Designing a minibinder against a Bacillaceae acyl-CoA thioester hydrolase

The target is an acyl-CoA thioester hydrolase from Bacillaceae.

Target sequence: MHKTTSRIQIRYGETDQMGVVYHANYVIYLEIGRTDFLASLGFKYNEMEESGYVSPVLSIDVHYKKALRYGDTATVYTWLEAYDGLKMTYGYTIVNENGETAVAAKSVHLCVTREGFRPVRVRTAFPELNKAYKLVLEGDA

Starting binder sequence: GTTTLESTSTVPPPFAGPGDEARVRAFNLFEHGDDLFLVQIRPEVSFSPDGDPVRVRDLEVRANADRLRPEILDVEATPTQVRITARATIEDS

The predicted pose of the binder on its target:
């Protein structure tokens, strides 16, 4: 399975008064991981948007297992869980410095036109990304 | 005739402090044969200081096609996610 890693240094402003990361910031860490995953395939989100498309989130499920605290370094593992030509499902784990899982998550995304927000198949908008996604999933068979 | 479908989206929580309001943007997908329809839903949500039930106001809804008639059945928000259940009626030609 092709997994990318993204390192996050937890900052004071991301935590509550007890030094525990606010739940909303975990979603930002997932976005960082997803962006790095696309970059590992040679695709940059901003360049895709300049082509007239955006990628909205349909679904994001986050399971919180352990807190992360100010001063911790966390690692986000990101992979492509499923892909059917229309929907991309990403899987994530965020681990602490001891390798313990703090968060497990999945998110589902589409590709849509920026104007009119009409869904498009990835093959139509980004044929090279479509090929890369298929290769990544075939490598996991 | 007409066809009725249901869809649920679950999106990131709004980035807002306790007592603040934030506008969420969600998309519900409806698949009908080979056709794909999208409904954009933008509720204004607020959290209590203790993270108790979210209040939803000023719900904005836009469909990407005229023959798609959306109806929002539920908006549930917690500090960790916003879940939107929608129904759409599609006019068949």
């Amino acid at each position: 399975m092709h997994k990318t890693t993204s390192r996050i240094q937890i900052r004071y402003g991301e935590t509550d008064q007890m030094g525990v990361v606010y739940h909303a910031n975990y979603v930002i860490y997932l976005e960082i991981g997803r962006t790095d995953f696309l970059a590992s395939l040679g695709f940059k989100y901003n360049e895709m948007e300049e082509s007239g498309y955006v990628s909205p989130v349909l679904s994001i499920d986050v399971h919180y297992k352990k807190a992360l605290r100010y001063g911790d370094t966390a690692t986000v593992y990101t992979w492509l869980e499923a892909y059917d030509g229309l929907k991309m499902t990403y899987g994530y784990t965020i681990v602490n410095e001891n390798g313990e899982t703090a968060v497990a998550a999945k998110s589902v995304h589409l590709c849509v036109t920026r104007e009119g927000f009409r869904p498009v198949r990835v093959r139509t908008a980004f044929p090279e990304l479509n090929k890369a996604y298929k290769l990544v999933l075939e490598g996991d068979a | 005739g007409t066809t009725t479908l249901e869809s649920t989206s679950t999106v990131p929580p709004p980035f807002a402090g306790p007592g603040d309001e934030a506008r969420v943007r969600a998309f519900n997908l409806f698949e009908h044969g080979d056709d794909l329809f999208l409904v954009q839903i933008r509720p204004e949500v607020s959290f209590s200081p203790d993270g108790d039930p979210v209040r939803v106001r000023d719900l904005e809804v836009r469909a990407n096609a005229d023959r798609l008639r959306p109806e929002i059945l539920d908006v549930e928000a917690t500090p960790t996610q916003v879940r939107i259940t929608a129904r759409a009626t599609i006019e068949d030609s």

All structures and binding effects described here are inferred by computation, and none has been measured.

The first variant is L29Y/N64R. Binder Leu29, on strand 2, packs against target Leu58 and Leu110, while the loop residue Asn64 rests on target Phe117 and hydrogen-bonds to its backbone. With both replacements introduced, predicted affinity falls sharply, and the starting design remains the incumbent, the best design so far. No reliable complex emerges, so we can only suspect that the larger side chains fit poorly.

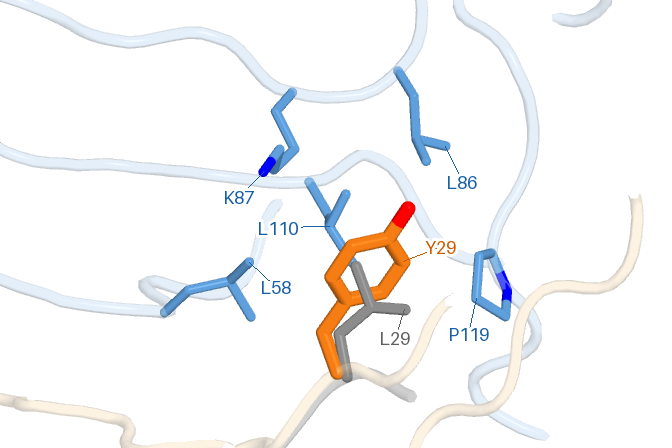
L29Y near target Leu58, Lys87 and Leu110, with the old side chain in gray, the new one in orange and target residues in blue. Each close-up shows one of several predicted models, with close polar atoms joined by dashes; the text goes by what most predictions agree on, which may be fewer bonds.

Next is F27I/L38V. Binder Phe27, on strand 2, lies against target Pro56 and Phe117, and Leu38, on strand 3, against target Phe117 and Pro119. Versus the incumbent, this variant is predicted to be a much weaker binder. Both new residues keep those partners, and Ile27 adds target Leu58, but Asn64 stops packing on Phe117. Smaller, branched side chains may cover this patch less well than a pair that includes an aromatic ring.

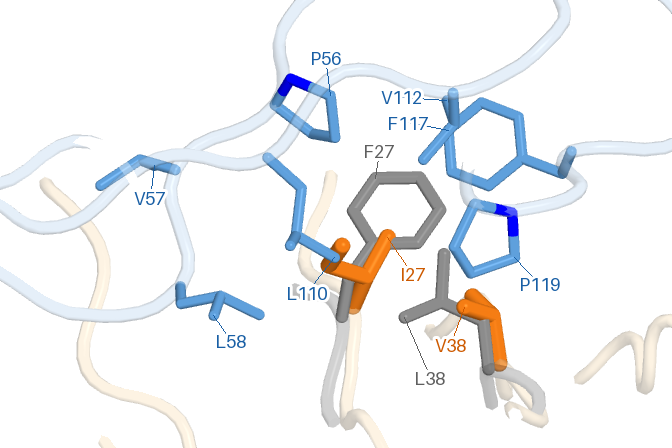
F27I/L38V near target Pro56, Leu58, Phe117 and Pro119.

P13Y/L29Q changes a loop proline that grazes target Ala24, along with the leucine against target Leu58 and Leu110. In this variant, the binder's modelled hold on the target is weaker. Tyr13 adds no contact. Gln29 hydrogen-bonds to target Lys87 but leaves Leu110, while binder Thr10 loses its backbone bond to Leu58 and binder Leu36 leaves target Leu86. The new polar bond probably cannot repay these losses.

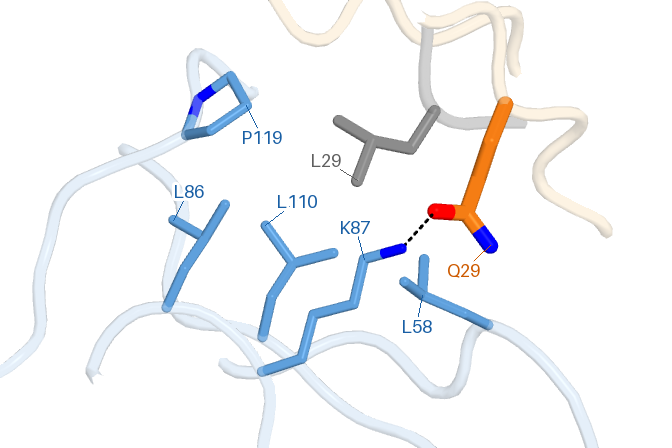
L29Q near target Leu58, Lys87 and Leu110.

In N28L/L38A/P43L/N64S, binder Asn28 and Pro43 start without steady target contacts, while Leu38 and Asn64 both meet target Phe117. The binder bearing these replacements is predicted to outperform the incumbent and takes its place, so all four are carried forward. Leu28 brushes target Leu58, and Leu43 stays clear. Ala38 still packs on Phe117 and Pro119, and Ser64 on Phe117 and Arg118. On strand 1, binder Ser9 now bonds to the backbone of target Leu58, and Thr10 trades its bond there for one to Ser59. Binder Leu29 shifts from target Leu110 toward Lys87, which loses its salt bridge to binder Glu31. Smaller residues may let the binder settle differently, but no single replacement can take the credit.

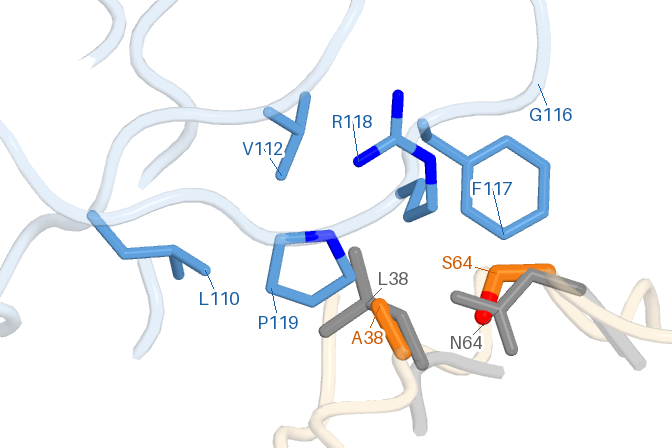
L38A/N64S near target Phe117, Arg118 and Pro119.

F15L/A38L/S64N/T80D restores the original residues at 38 and 64, beside target Phe117. It also changes two loop residues: Phe15, against target Tyr22, and Thr80, against target His23 and Tyr64. Our model suggests that this combination hinders recognition of the target. Leu15 keeps Tyr22, Asp80 hydrogen-bonds to His23, and Asn64 regains its bond to the Phe117 backbone, but binder Gln40 comes off Phe117. The added hydrogen bonds apparently do not make up for poorer packing.

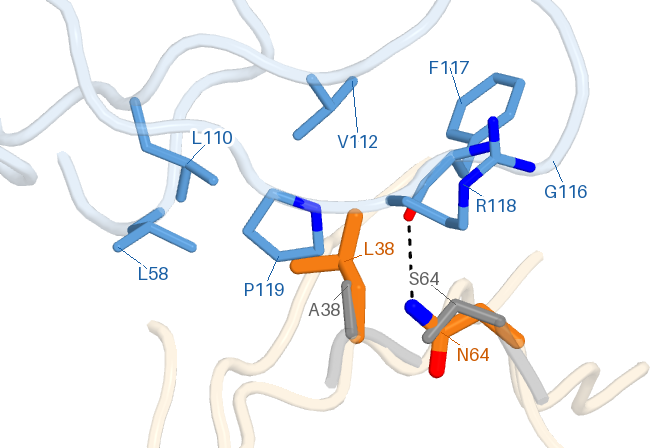
A38L/S64N near target Phe117, Arg118 and Pro119.

P14Y/F15L/A38N/S64I alters binder Pro14, which grazes target Ala24, Phe15 on target Tyr22, and the two small residues against target Phe117. With these replacements, computed affinity drops steeply. Tyr14 and Leu15 make no steady contact, Ile64 only skims the target, and binder Arg62 leaves Phe117. Asn38 bonds to the Phe117 backbone, but a polar amide may be costly on this largely nonpolar patch.

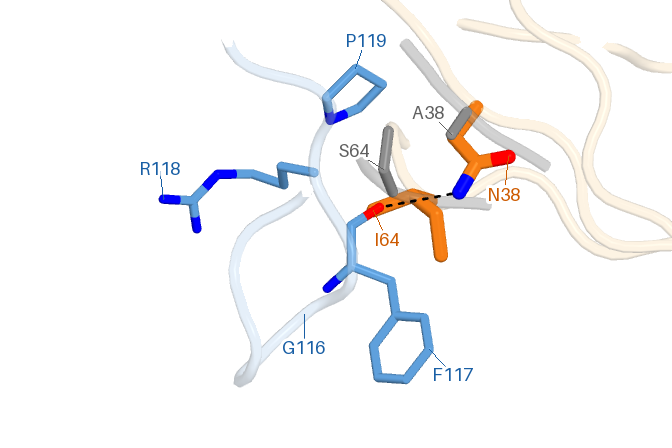
A38N/S64I near target Gly116, Phe117, Arg118 and Pro119.

Now consider S9H/P14I/Q40Y/T80M. Binder Ser9 bonds to the target Leu58 backbone, Pro14 lies near target Ala24, Gln40 on strand 3 packs against target Phe117, and Thr80 meets target His23 and Tyr64. This variant is probably a far weaker binder than the incumbent. His9, Tyr40 and Met80 keep their partners, but Ile14 makes no steady contact and binder Thr10 loses its bond to target Ser59. Bulk at position 9 may disturb the strand pairing, though these modest changes hardly explain so large a drop.

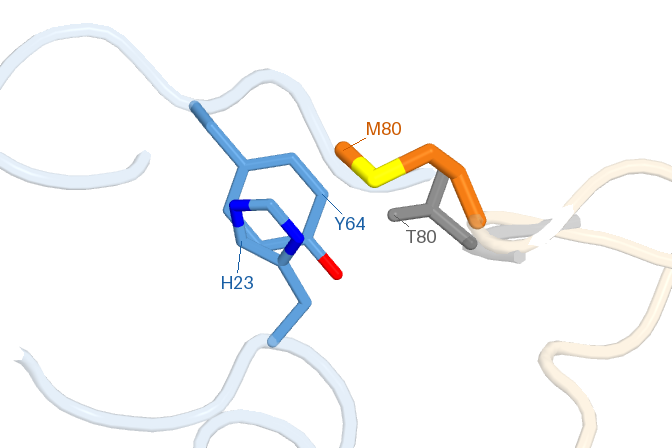
T80M near target His23 and Tyr64.

S9A/S64N removes the hydroxyl that bonds to target Leu58 and enlarges the serine against target Phe117 and Arg118. The predicted hold on the target is much weaker. Ala9 only brushes Leu58, and the bond from binder Thr10 to target Ser59 disappears again. Asn64 bonds to the Phe117 backbone but no longer packs on Arg118. The Ser9 hydroxyl plausibly helps to align the two strands.

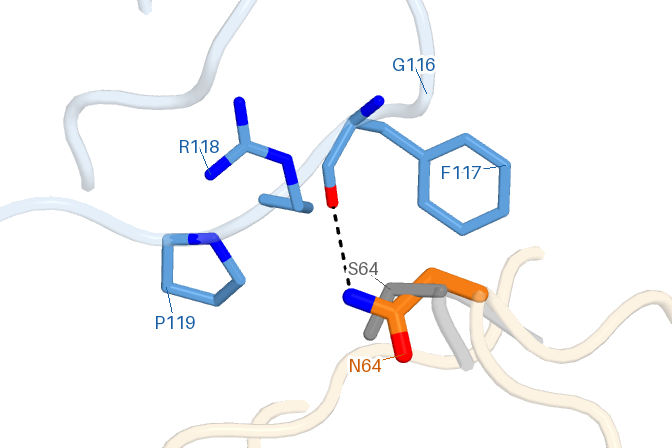
S64N near target Phe117 and Arg118.

F27W/L29D/L36F/A38S rewrites the middle of the binder's sheet. Phe27 covers target Pro56 and Phe117, Leu29 covers Leu58, Lys87 and Pro119, Leu36 covers Leu86 and Pro119, and Ala38 covers Phe117 and Pro119. This binder is predicted to underperform the incumbent badly. Its placement is too uncertain to assign contacts, but burying an aspartate among nonpolar residues while enlarging two neighbors is likely to be expensive.

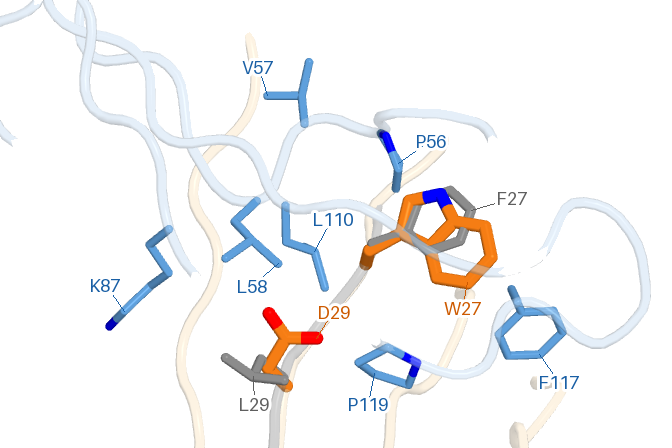
F27W/L29D overlaid on the incumbent's pose, near target Pro56, Leu58, Lys87 and Phe117.

L36M/A38F/R62W/A63M changes the strand 3 pair that shares target Pro119, plus two residues on strand 5: Arg62, which packs on target Phe117, and Ala63, which grazes it. Our model suggests that this greatly hinders recognition. Met36 keeps its partners, Phe38 reaches further to target Pro56 and Leu110, and new polar contacts form elsewhere. However, binder positions 27, 40, 62 and 63 all lose Phe117. The ring at 38 may crowd out the residues that normally surround it.

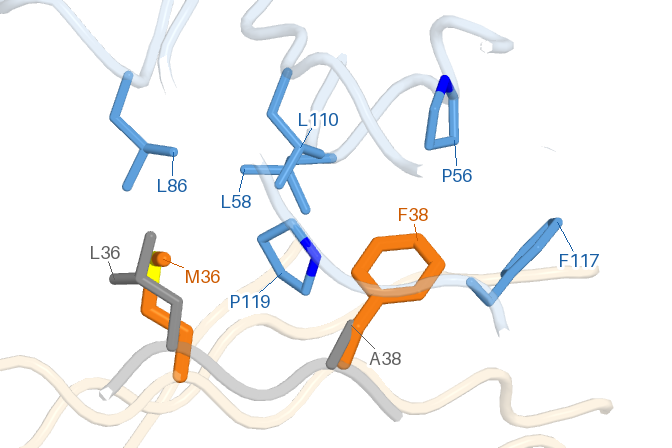
L36M/A38F near target Pro56, Leu86, Leu110, Phe117 and Pro119.

P14F/L28W/L36F/R62W puts aromatic rings at two positions that graze target Ala24 and Leu58, and at two that pack on target Leu86, Pro119 and Phe117. Predicted affinity falls a long way. The model finds no trustworthy arrangement for the complex, so crowding is only a guess at the cause.

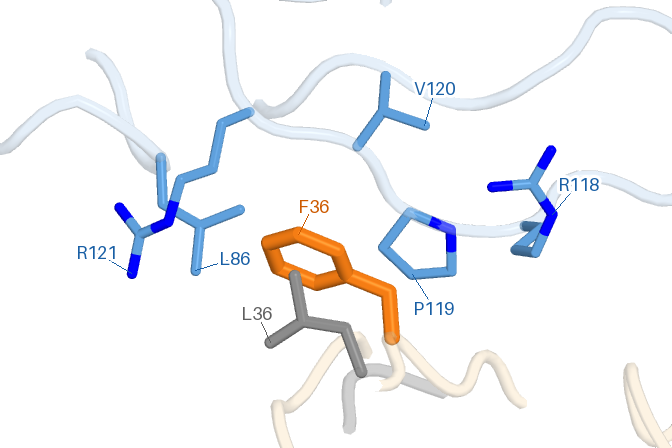
L36F overlaid on the incumbent's pose, near target Leu86, Pro119 and Arg121.

L36I/R62N changes the branching of the residue on target Leu86 and Pro119, and shortens the arginine on target Phe117. Versus the incumbent, this is expected to be a much weaker binder. Ile36 keeps its partners, but Asn62 makes no steady contact, binder Ala38 loses Phe117, and binder Phe15 loses target Tyr22. Arginine's long, flexible chain may reach Phe117 in a way that neither asparagine nor tryptophan reproduces.

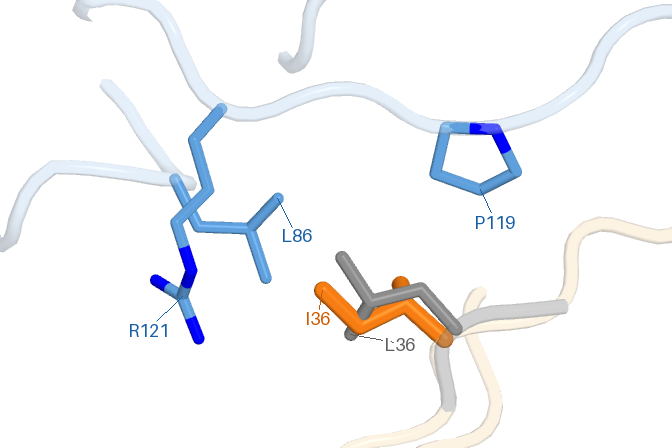
L36I near target Leu86, Pro119 and Arg121.

S9A/S64M returns to the two binder serines, one bonded to target Leu58 and the other against target Phe117 and Arg118. In this variant, the computed hold is far weaker. No dependable pose is available to explain it, although the result resembles that of S9A/S64N.

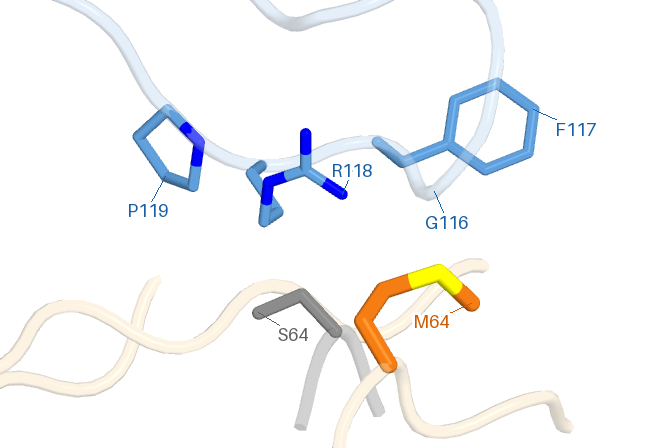
S64M near target Gly116, Phe117 and Arg118.

S9A/P13A/F37D/A63S combines the same replacement beside target Leu58 with three peripheral ones. Binder Pro13 now has no steady contact, Phe37 skims target Pro119, and Ala63 skims target Phe117. This binder is predicted to fall well short of the incumbent. The peripheral positions barely change their contacts, but the bonds to target Leu58 and Ser59 vanish. Binder Phe15 and Ala38 also lose packing, while Pro14 settles onto target Ala24. A drop with Ser64 intact strengthens the suspicion that Ser9 matters.

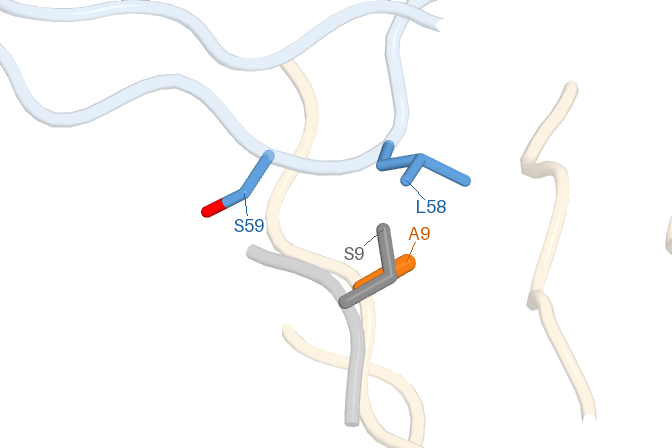
S9A near target Leu58 and Ser59.

L28M/F37E alters two binder strand residues that only brush target Leu58 and Pro119, respectively. Our model suggests that the pair hinders recognition. The contacts are unchanged and offer no explanation. Perhaps Phe37 supports the binder's own fold, a role that glutamate or aspartate would fill poorly.

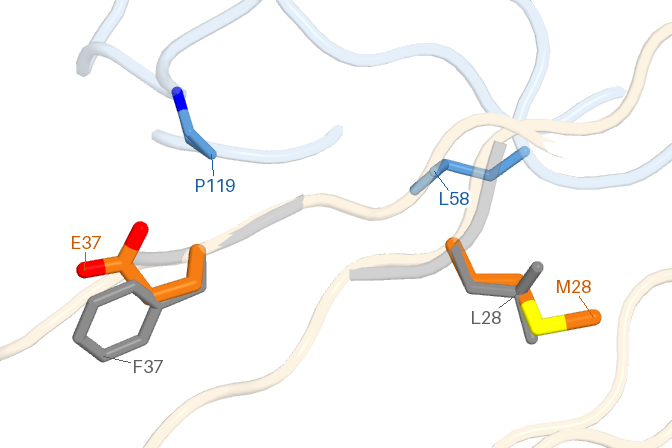
L28M/F37E near target Leu58 and Pro119.

S9I/T10V/F15Y/F37M changes binder Ser9 and Thr10, which together bond to target Leu58, Ser59 and Ile60, as well as Phe15 on target Tyr22 and Phe37 near target Pro119. With these replacements, modelled affinity falls sharply. Of those bonds, only the backbone pairing with Ile60 survives. Tyr15 and Met37 merely skim the target, and binder Leu29 leaves target Lys87. Isoleucine and valine suit strands in general, but this edge seems to reward polar side chains.

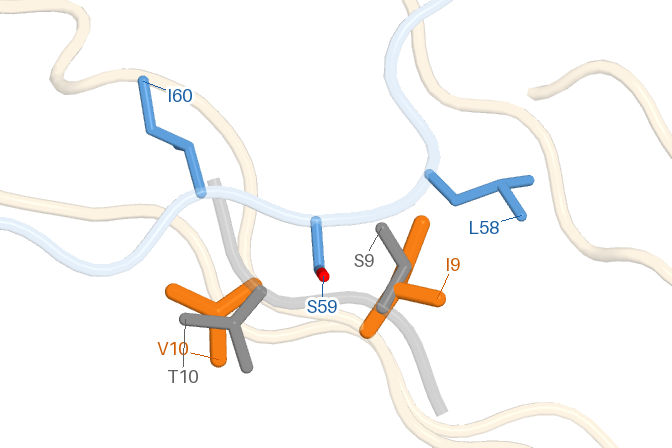
S9I/T10V near target Leu58, Ser59 and Ile60.

L29Q/Q40E replaces the leucine on target Leu58, Lys87 and Pro119, and the glutamine on target Phe117. The variant is probably a much weaker binder than the incumbent. Gln29 packs on Leu58 and Leu110 and again bonds to Lys87, but loses Pro119, while Glu40 stays on Phe117. The likely cost is burying an amide and a charge against nonpolar surface.

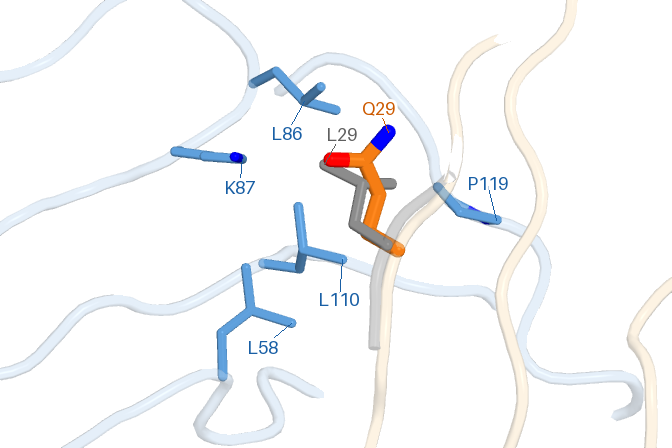
L29Q near target Leu58, Lys87, Leu110 and Pro119.

P14L/F47Q changes two binder loop residues: Pro14, which grazes target Ala24, and Phe47, which has no steady target contact. In this variant, the predicted hold is stronger, and it becomes the incumbent. Leu14 packs on target Ala24 and Val27, while Gln47 remains off the interface. Binder Glu31 gains target Leu86 and Leu36 gains target Arg121, though Phe15 leaves target Tyr22. Leucine seems to fit this helix surface, which tyrosine and isoleucine missed in other combinations, but its effect is not separated from that of F47Q.

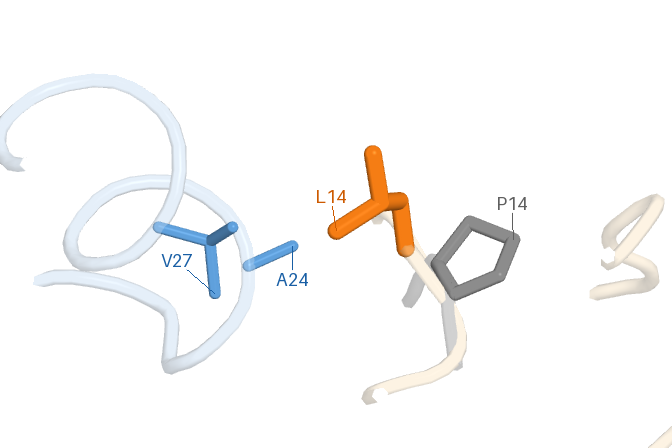
P14L near target Ala24 and Val27.

The best design overall is therefore P14L/N28L/L38A/P43L/F47Q/N64S. It is predicted to bind far better than the starting design, with a confidently modelled interface.

Final binder sequence: GTTTLESTSTVPPLFAGPGDEARVRAFLLFEHGDDLFAVQIRLEVSQSPDGDPVRVRDLEVRASADRLRPEILDVEATPTQVRITARATIEDS

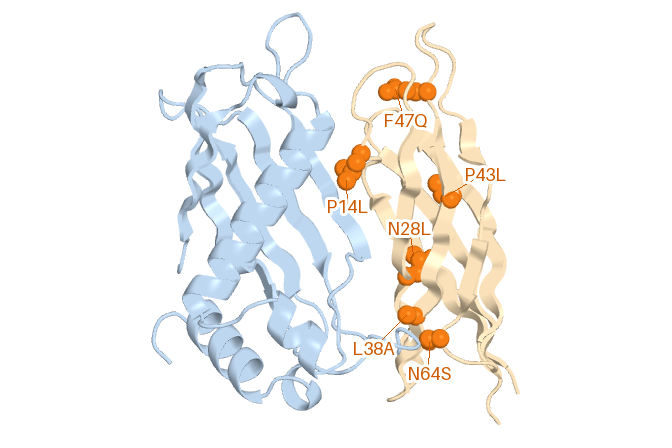
The final complex, with the target in pale blue, the binder in pale orange and side chains that differ from the start as orange spheres.

The predictions favor a binder that pairs with the target strand from Leu58 to Ile60, using a small hydrogen-bonding serine at position 9 and threonine at 10. Nearby, they favor the nonpolar Pro12 and Leu14 against target Val27 and its neighbors, with Thr80 on target His23. Across the binder's sheet, the aliphatic Leu29 and Leu36 cover the patch formed by target Leu58, Leu86, Leu110 and Pro119. Target Phe117 is best surrounded by the aromatic Phe27, the small Ala38 and Ser64, and the longer Gln40 and Arg62.

Because every variant combines replacements, these preferences remain inferences. The predictions argue against removing the Ser9 hydroxyl, making position 29 polar, shortening Arg62, putting an acid at 37, or adding bulk at 38 and 64. They also caution against trading nonpolar packing for an extra hydrogen bond.